The target was a dinitrogenase iron-molybdenum cofactor biosynthesis domain-containing protein from Bacteroidota.

Target sequence: MKIAIAATDNHIDAFVDRHFGRCEWYCIFDTQTNNYEFIPNTAFNLTKGAGYKAIDLLFGKSINVVIAGRFGSRAIEMLRAKDIQMIIPENQITINEILKNCKQNSN

Starting nanobody (VHH), numbered sequentially along the chain: EVQLVESGGGLVQPGRSLTLSCAASGSISDLNPLGWYRQAPGKQRELVAAILLIFKRYADSVKGRFTISRDNAKNSIYLQMNSLRPEDTALYYCARGYWFDSPYDYWGQGTQVTVSS

A model of the two together, with the target as the first chain:
Amino acid sequence: MKIAIAATDNHIDAFVDRHFGRCEWYCIFDTQTNNYEFIPNTAFNLTKGAGYKAIDLLFGKSINVVIAGRFGSRAIEMLRAKDIQMIIPENQITINEILKNCKQNSN
Amino acid sequence: EVQLVESGGGLVQPGRSLTLSCAASGSISDLNPLGWYRQAPGKQRELVAAILLIFKRYADSVKGRFTISRDNAKNSIYLQMNSLRPEDTALYYCARGYWFDSPYDYWGQGTQVTVSS
Repeated sequence: MKIAIAATDNHIDAFVDRHFGRCEWYCIFDTQTNNYEFIPNTAFNLTKGAGYKAIDLLFGKSINVVIAGRFGSRAIEMLRAKDIQMIIPENQITINEILKNCKQNSN
Repeated sequence: EVQLVESGGGLVQPGRSLTLSCAASGSISDLNPLGWYRQAPGKQRELVAAILLIFKRYADSVKGRFTISRDNAKNSIYLQMNSLRPEDTALYYCARGYWFDSPYDYWGQGTQVTVSS
């Protein structure tokens, strides 16, 4: 499966960003390959439509789960319509903590 | 179609432990959040615990006493209930749905847990 994590920076020691549509980066993690990449959120600086553009970016990556500190109401509707799970961590958490605990064990 | 079958309920004395199991079958994957809800007589159904990936949620009333776990190979979740109290008496349901909000769309028939002297 593929997980998109809103990130405060482009490295695994960064925290999950507070804002789904306004974060500067997404970490895309593939649990089957254990590979990850950071992609910039090209909608970060938009004055309007940022949520739509961020979702379009993520839909191009075949995302199943999104992790962020907050989701706007339009983002919730669009992600739900695609059966994408939305997770808000209860506590501040790093990208690395998610990656370490979501990796599939090959043995 | 999803089927959820709970087991492990029973009558236990206060302070004792009990493990509930839920076997899930049908259209279900590790992408689906699974959880335990309970309903006491005359009360509304309430969340007890839920699990998706590494993320777990607990009702405040059970934190530190109950532990949810998941075995994806068996499509099963478990609820370890320690230090049981009379107020934990309820019908416990296994459910599947969406993590973000509460529209769980599949429910088991429930397993009764009774805590009394």

All structures and changes in binding came from computation, not from measurement.

## Step 1: L31M

L31M, in the binder's CDR1, left predicted affinity about the same. Methionine kept the position hydrophobic while making the side chain more flexible. Neither version could be placed reliably on the target, so there were no contacts to compare, and the starting sequence remained the working design.

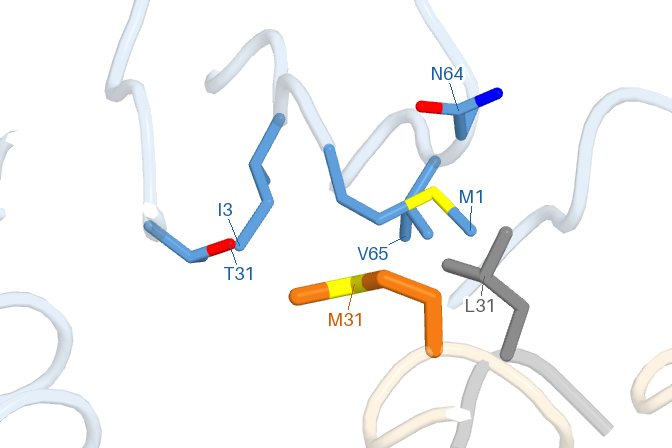
L31M is shown with the old side chain in gray, the new one in orange, and target residues M1, I3, T31, N64 and V65 in blue. Here and below, any dashes link polar atoms that lie close in one sampled model; only those that persist from model to model count as bonds in the text.

## Step 2: L31Y and F55T

Pairing L31Y with F55T in CDR2 was predicted to be harmful. One position gained an aromatic ring while the other traded its ring for a small polar group. The binding geometry remained uncertain, so neither mutation could be singled out, and both were dropped.

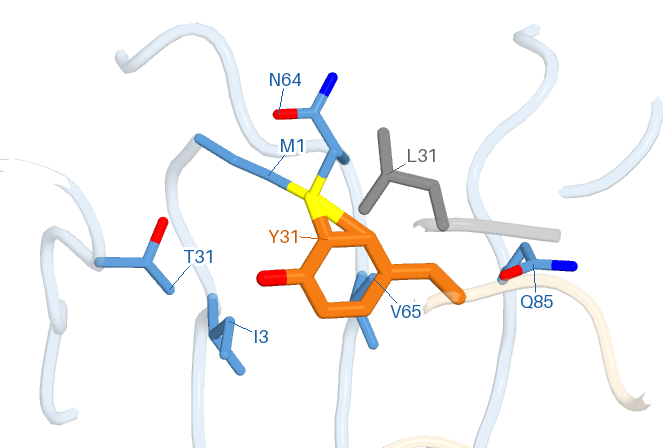
L31Y appears with target residues M1, I3, T31, N64, V65 and Q85.

## Step 3: R57N and Y98D

With R57N in CDR2 and Y98D in CDR3, predicted affinity fell. Together they made the binder more negative, but no dependable contacts connected that shift to the result. The working design stayed as it was.

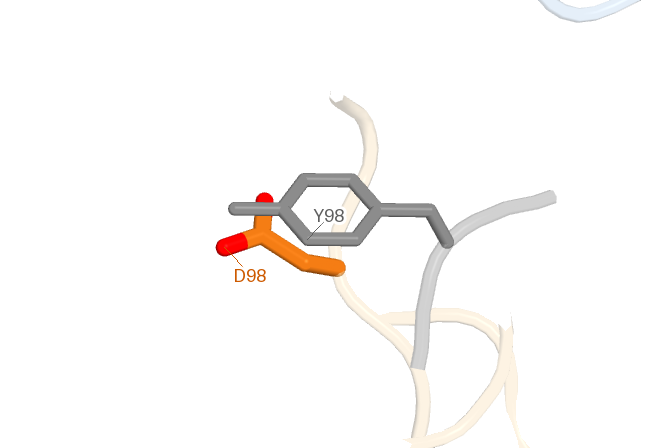
Y98D is shown with the old binder laid onto the new pose and no target residue near enough to draw.

## Step 4: P33V and F100K

P33V in CDR1 and F100K in CDR3 together lowered predicted affinity and were discarded. The first removed proline's constraint on the backbone, and the second replaced a hydrophobic ring with a charge. Without a trustworthy model of the complex, the cause remained open.

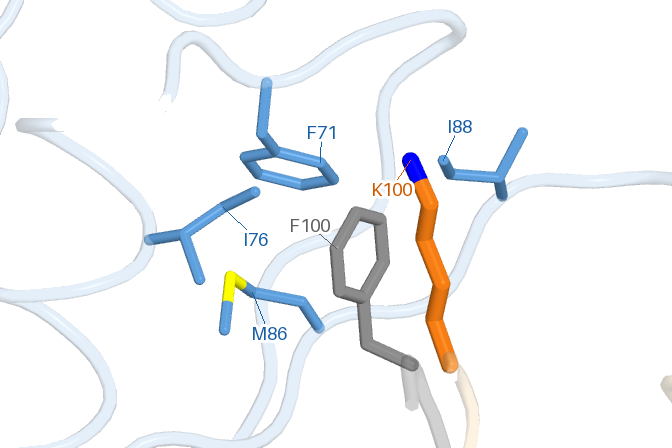
F100K is drawn beside target residues F71, I76, M86 and I88.

## Step 5: F55V

The single mutation F55V was predicted to be harmful and was not kept. Valine preserved hydrophobic character but gave up size. Both smaller replacements, threonine and valine, had now appeared in poorer designs, suggesting that binder position 55 needed bulk, although no reliable contacts were available to show why.

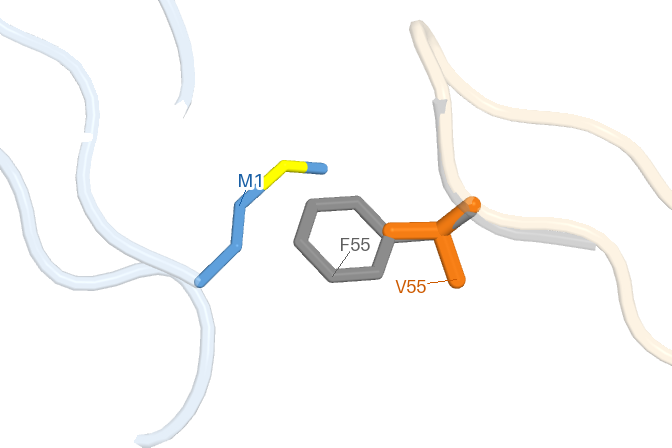
F55V is shown near target M1, with the old binder laid onto the new pose.

## Step 6: I54F and F100L

When I54F in CDR2 was combined with F100L in CDR3, predicted affinity rose. The binder also took up a well-defined position for the first time. Its F54 lay against target I93 and the helix residues I98, N101 and C102, while its L100 met target I76, M86 and I88.

Both side chains thus found largely nonpolar surfaces. The larger ring may have covered its patch better, or leucine may have fitted where phenylalanine had not, but their contributions could not be separated. Both mutations entered the working design.

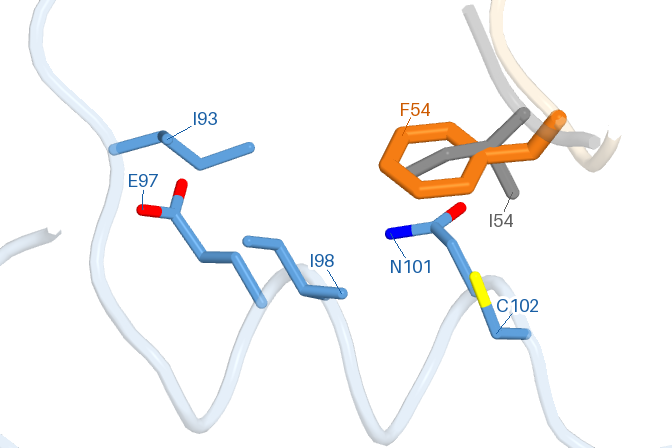
I54F appears with target residues I93, E97, I98, N101 and C102.

## Step 7: D101Y

D101Y in CDR3 was predicted to be harmless, with no clear benefit. The binder's aspartate had rested against target R80 and formed a salt bridge with it. Tyrosine gave up that charge pairing but touched both R80 and I76 of the target, so added packing may have offset the loss. The working design retained D101.

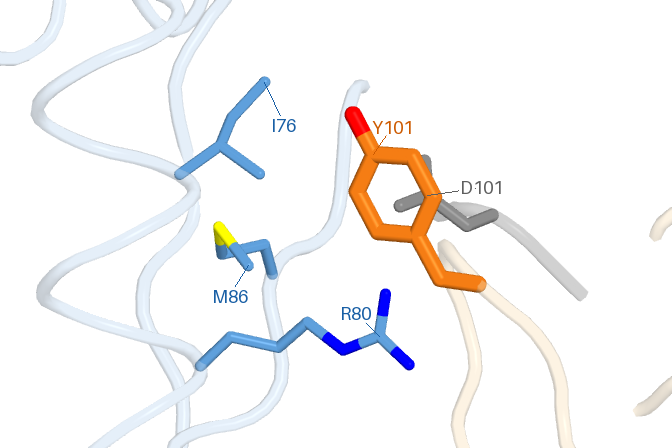
D101Y is shown with target residues I76, R80 and M86.

## Step 8: S102G

S102G, also in CDR3, raised predicted affinity and was carried forward. Neither serine nor glycine made a lasting contact with the target, so direct interactions did not explain the gain.

Elsewhere, the backbone of binder L31 gained a hydrogen bond to target Q85, binder F55 reached target I98, and binder R57 hydrogen-bonded to the backbone of target I88. In exchange, binder P33 and L53 lost their packing against target Q85 and C102, respectively, and binder W99 lost its backbone hydrogen bond to Q85. Glycine's backbone freedom may have let the loops settle differently.

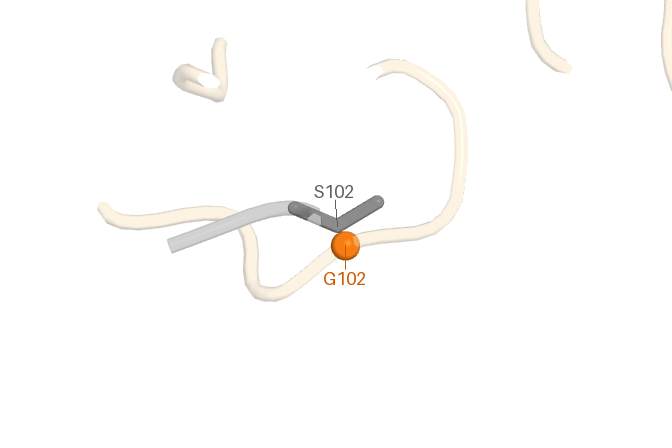
S102G is shown with no target residue close enough to draw.

## Step 9: W99G

After W99G in CDR3, predicted affinity fell. The tryptophan had covered target R80, Q85 and M86, whereas glycine offered only a backbone hydrogen bond to Q85. Binder L31 and Y98 also lost their hydrogen bonds to the target, although binder P103 gained contact with R80. The large ring probably both buried surface and steadied its neighbors, and W99 was retained.

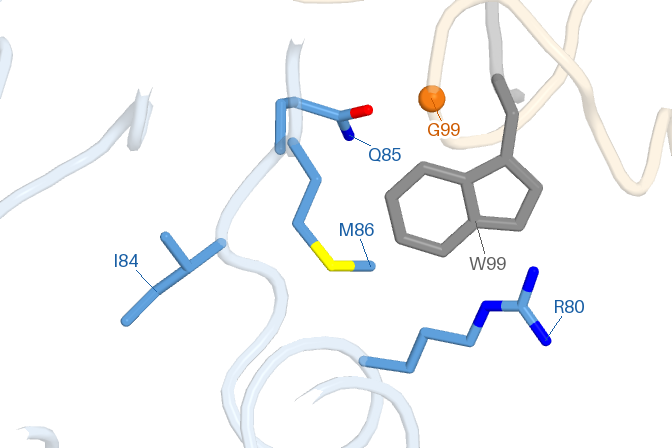
W99G is drawn with target residues R80, I84, Q85 and M86.

## Step 10: L52N

L52N in CDR2 was predicted to be very harmful. Leucine had sat against Q85 and I87 on a target strand, and with asparagine the binder no longer had a convincing placement. Because the two side chains are similar in size, the likely problem was a polar amide facing the target's hydrophobic I87. The working design kept L52.

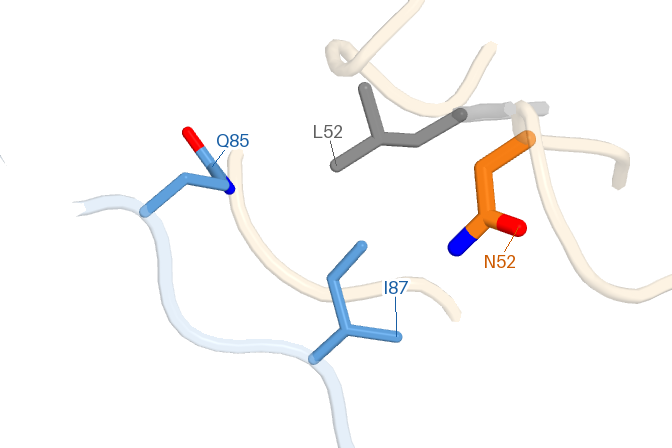
L52N appears beside target residues Q85 and I87.

## Step 11: F54Q and Y98K

F54Q and Y98K together lowered predicted affinity, and neither was kept. Where binder F54 had spanned target I93, I98, N101 and C102, glutamine only grazed N101. Binder K98 replaced tyrosine's hydrogen bond to target D83 with a salt bridge and preserved the backbone bond to target Q85, while binder W99 lost contact with target M86. Uncovering the hydrophobic patch seemed the likelier cost, though the pair did not isolate it.

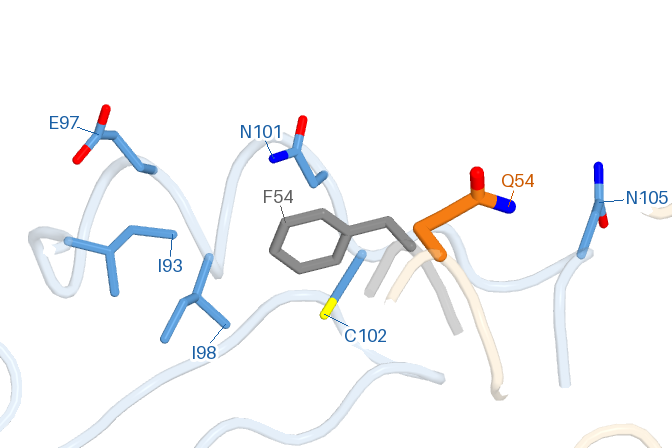
F54Q is shown with target residues I93, E97, I98, N101, C102 and N105.

## Step 12: R57Q and W99Y

With R57Q and W99Y, predicted affinity fell sharply. Binder R57 had hydrogen-bonded to the backbone of target I88 and leaned on target E90, but the shorter glutamine merely brushed E90. Binder Y99 still contacted target R80 and M86 and added a hydrogen bond to R80, yet no longer covered Q85. Binder Y98 also lost its hydrogen bond to target D83. Weakening two loops at once may have accounted for the large drop, and the pair was set aside.

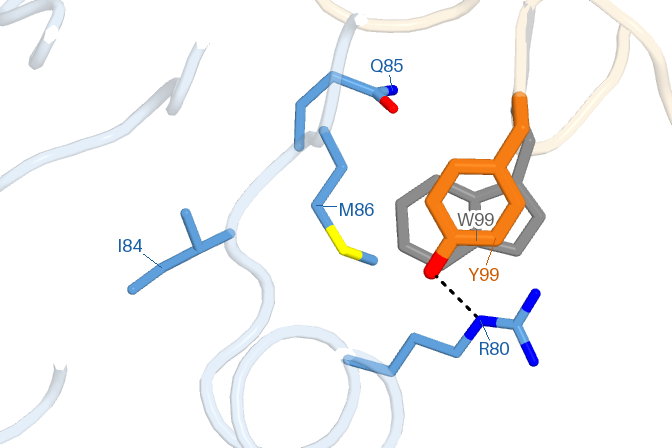
W99Y is drawn with target residues R80, I84, Q85 and M86.

## Step 13: R57H and W99Y

Combining R57H with W99Y was predicted to be harmful, though less so than the previous pair. Histidine touched target E90 and hydrogen-bonded to it, but lacked arginine's bond to the backbone of target I88. Binder Y99 this time covered target R80 and Q85 and missed M86.

Since both pairs shared W99Y, histidine appeared better tolerated than glutamine at binder position 57. In neither did tyrosine span the whole surface that tryptophan had. The working design was unchanged.

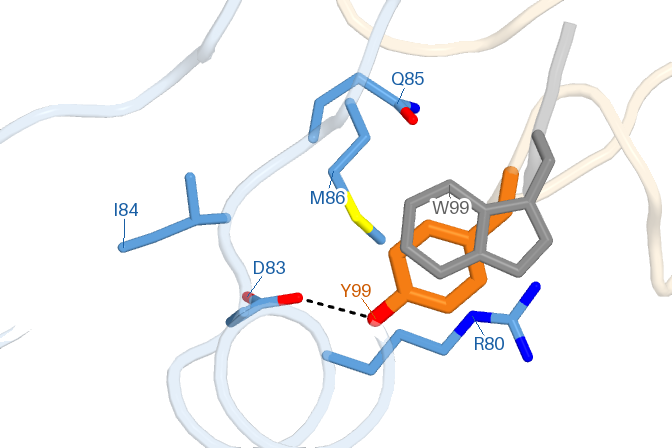
W99Y appears with target residues R80, D83, I84, Q85 and M86.

## Step 14: R57Y and Y98T

R57Y and Y98T were predicted to be helpful as a pair, and both joined the working design. Binder Y57 preserved the hydrogen bond to the backbone of target I88 and the contact with E90, and added packing against I88. Binder T98 lost the hydrogen bond to target D83 but kept the backbone bond to Q85. Nearby, binder L53 gained contact with target I87, and binder D101 re-formed its salt bridge with target R80.

Tyrosine seemed to have the reach to I88 that glutamine and histidine lacked, but the gain could not be assigned to either mutation alone.

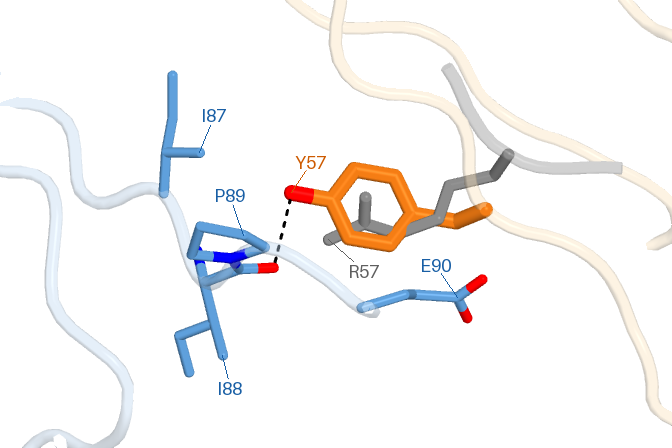
R57Y is shown with target residues I87, I88, P89 and E90.

## Step 15: L53V

L53V in CDR2 caused a large fall in predicted affinity and was rejected. Leucine had bridged target M1 and I87, whereas valine reached only M1. Binder L31, F54 and W99 also lost contact with target V65, I93 and I84, respectively, and F54 picked up target N105. These scattered changes suggested that the shorter, β-branched side chain had altered how all three loops sat on the target.

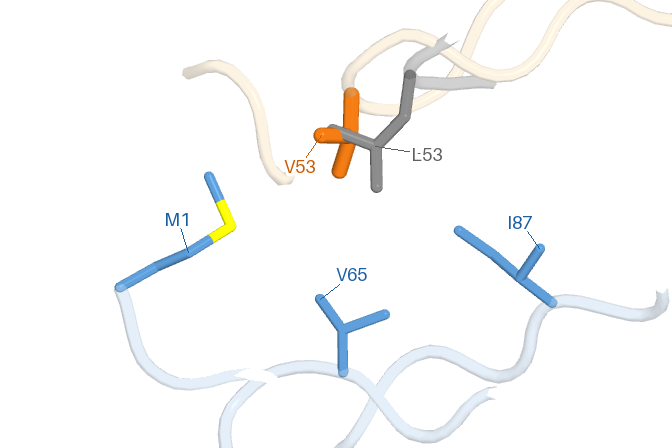
L53V is drawn beside target residues M1, V65 and I87.

## Step 16: T98R

With T98R in CDR3, predicted affinity rose, and the mutation was kept. Arginine maintained the backbone hydrogen bond to target Q85, formed a salt bridge with target D83 and hydrogen-bonded to the D83 backbone. Its length and positive guanidinium group probably suited this acidic loop residue. Lysine had also paired with D83 in step 11, where F54Q may have masked any benefit.

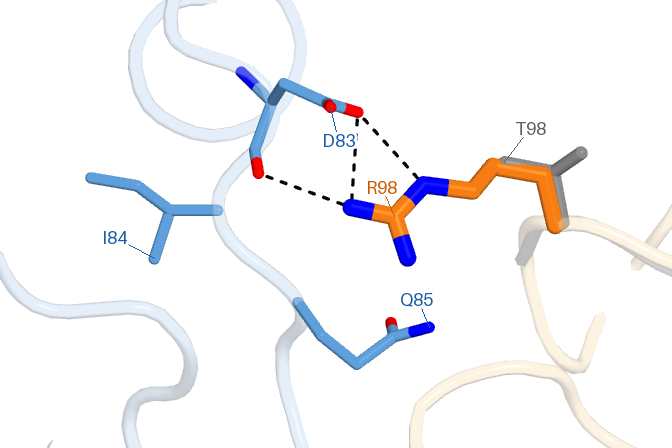
T98R appears with target residues D83, I84 and Q85.

## The resulting design and what the target favored

The best design carried I54F, R57Y, Y98R, F100L and S102G. Its predicted affinity was far above that of the start, and its interface was modelled with confidence.

Final sequence: EVQLVESGGGLVQPGRSLTLSCAASGSISDLNPLGWYRQAPGKQRELVAAILLFFKYYADSVKGRFTISRDNAKNSIYLQMNSLRPEDTALYYCARGRWLDGPYDYWGQGTQVTVSS

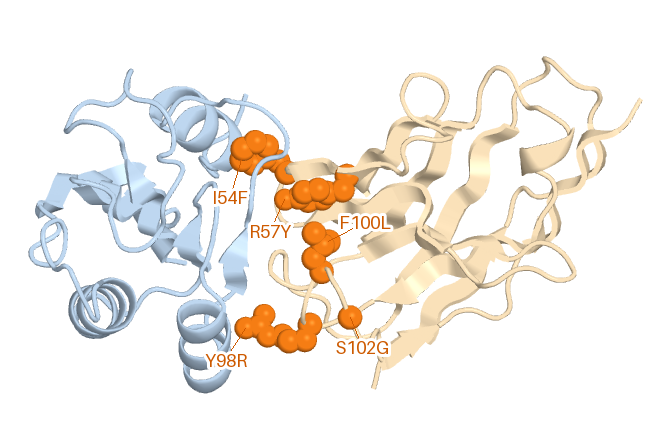
The final complex is shown with the target in pale blue, the binder in pale orange, and side chains that differ from the start as orange spheres.

The predictions favored a hydrophobic CDR2 with enough reach. Binder L52 and L53 both met target I87, F54 covered the patch around target I93 and I98, and F55 lay against target I67, I87, P89 and I98. In CDR1, binder L31 added packing against target M1, N64 and V65.

Around this core, they favored specific polar contacts: backbone hydrogen bonds from binder positions 31 and 98 to target Q85, and a long donor such as tyrosine at binder position 57 for the backbone of target I88. In CDR3, the preferred residues were arginine at 98 for target D83, tryptophan at 99 across target R80, I84, Q85 and M86, and glycine at 102. Binder position 101 accepted aspartate or tyrosine against target R80, while binder L100 was not among the final contacts and its own value remained unresolved.

The predictions argued against smaller or more polar side chains at binder positions 52 to 55, against shrinking binder W99, and, more tentatively, against side chains at binder position 57 too short to reach the target's backbone.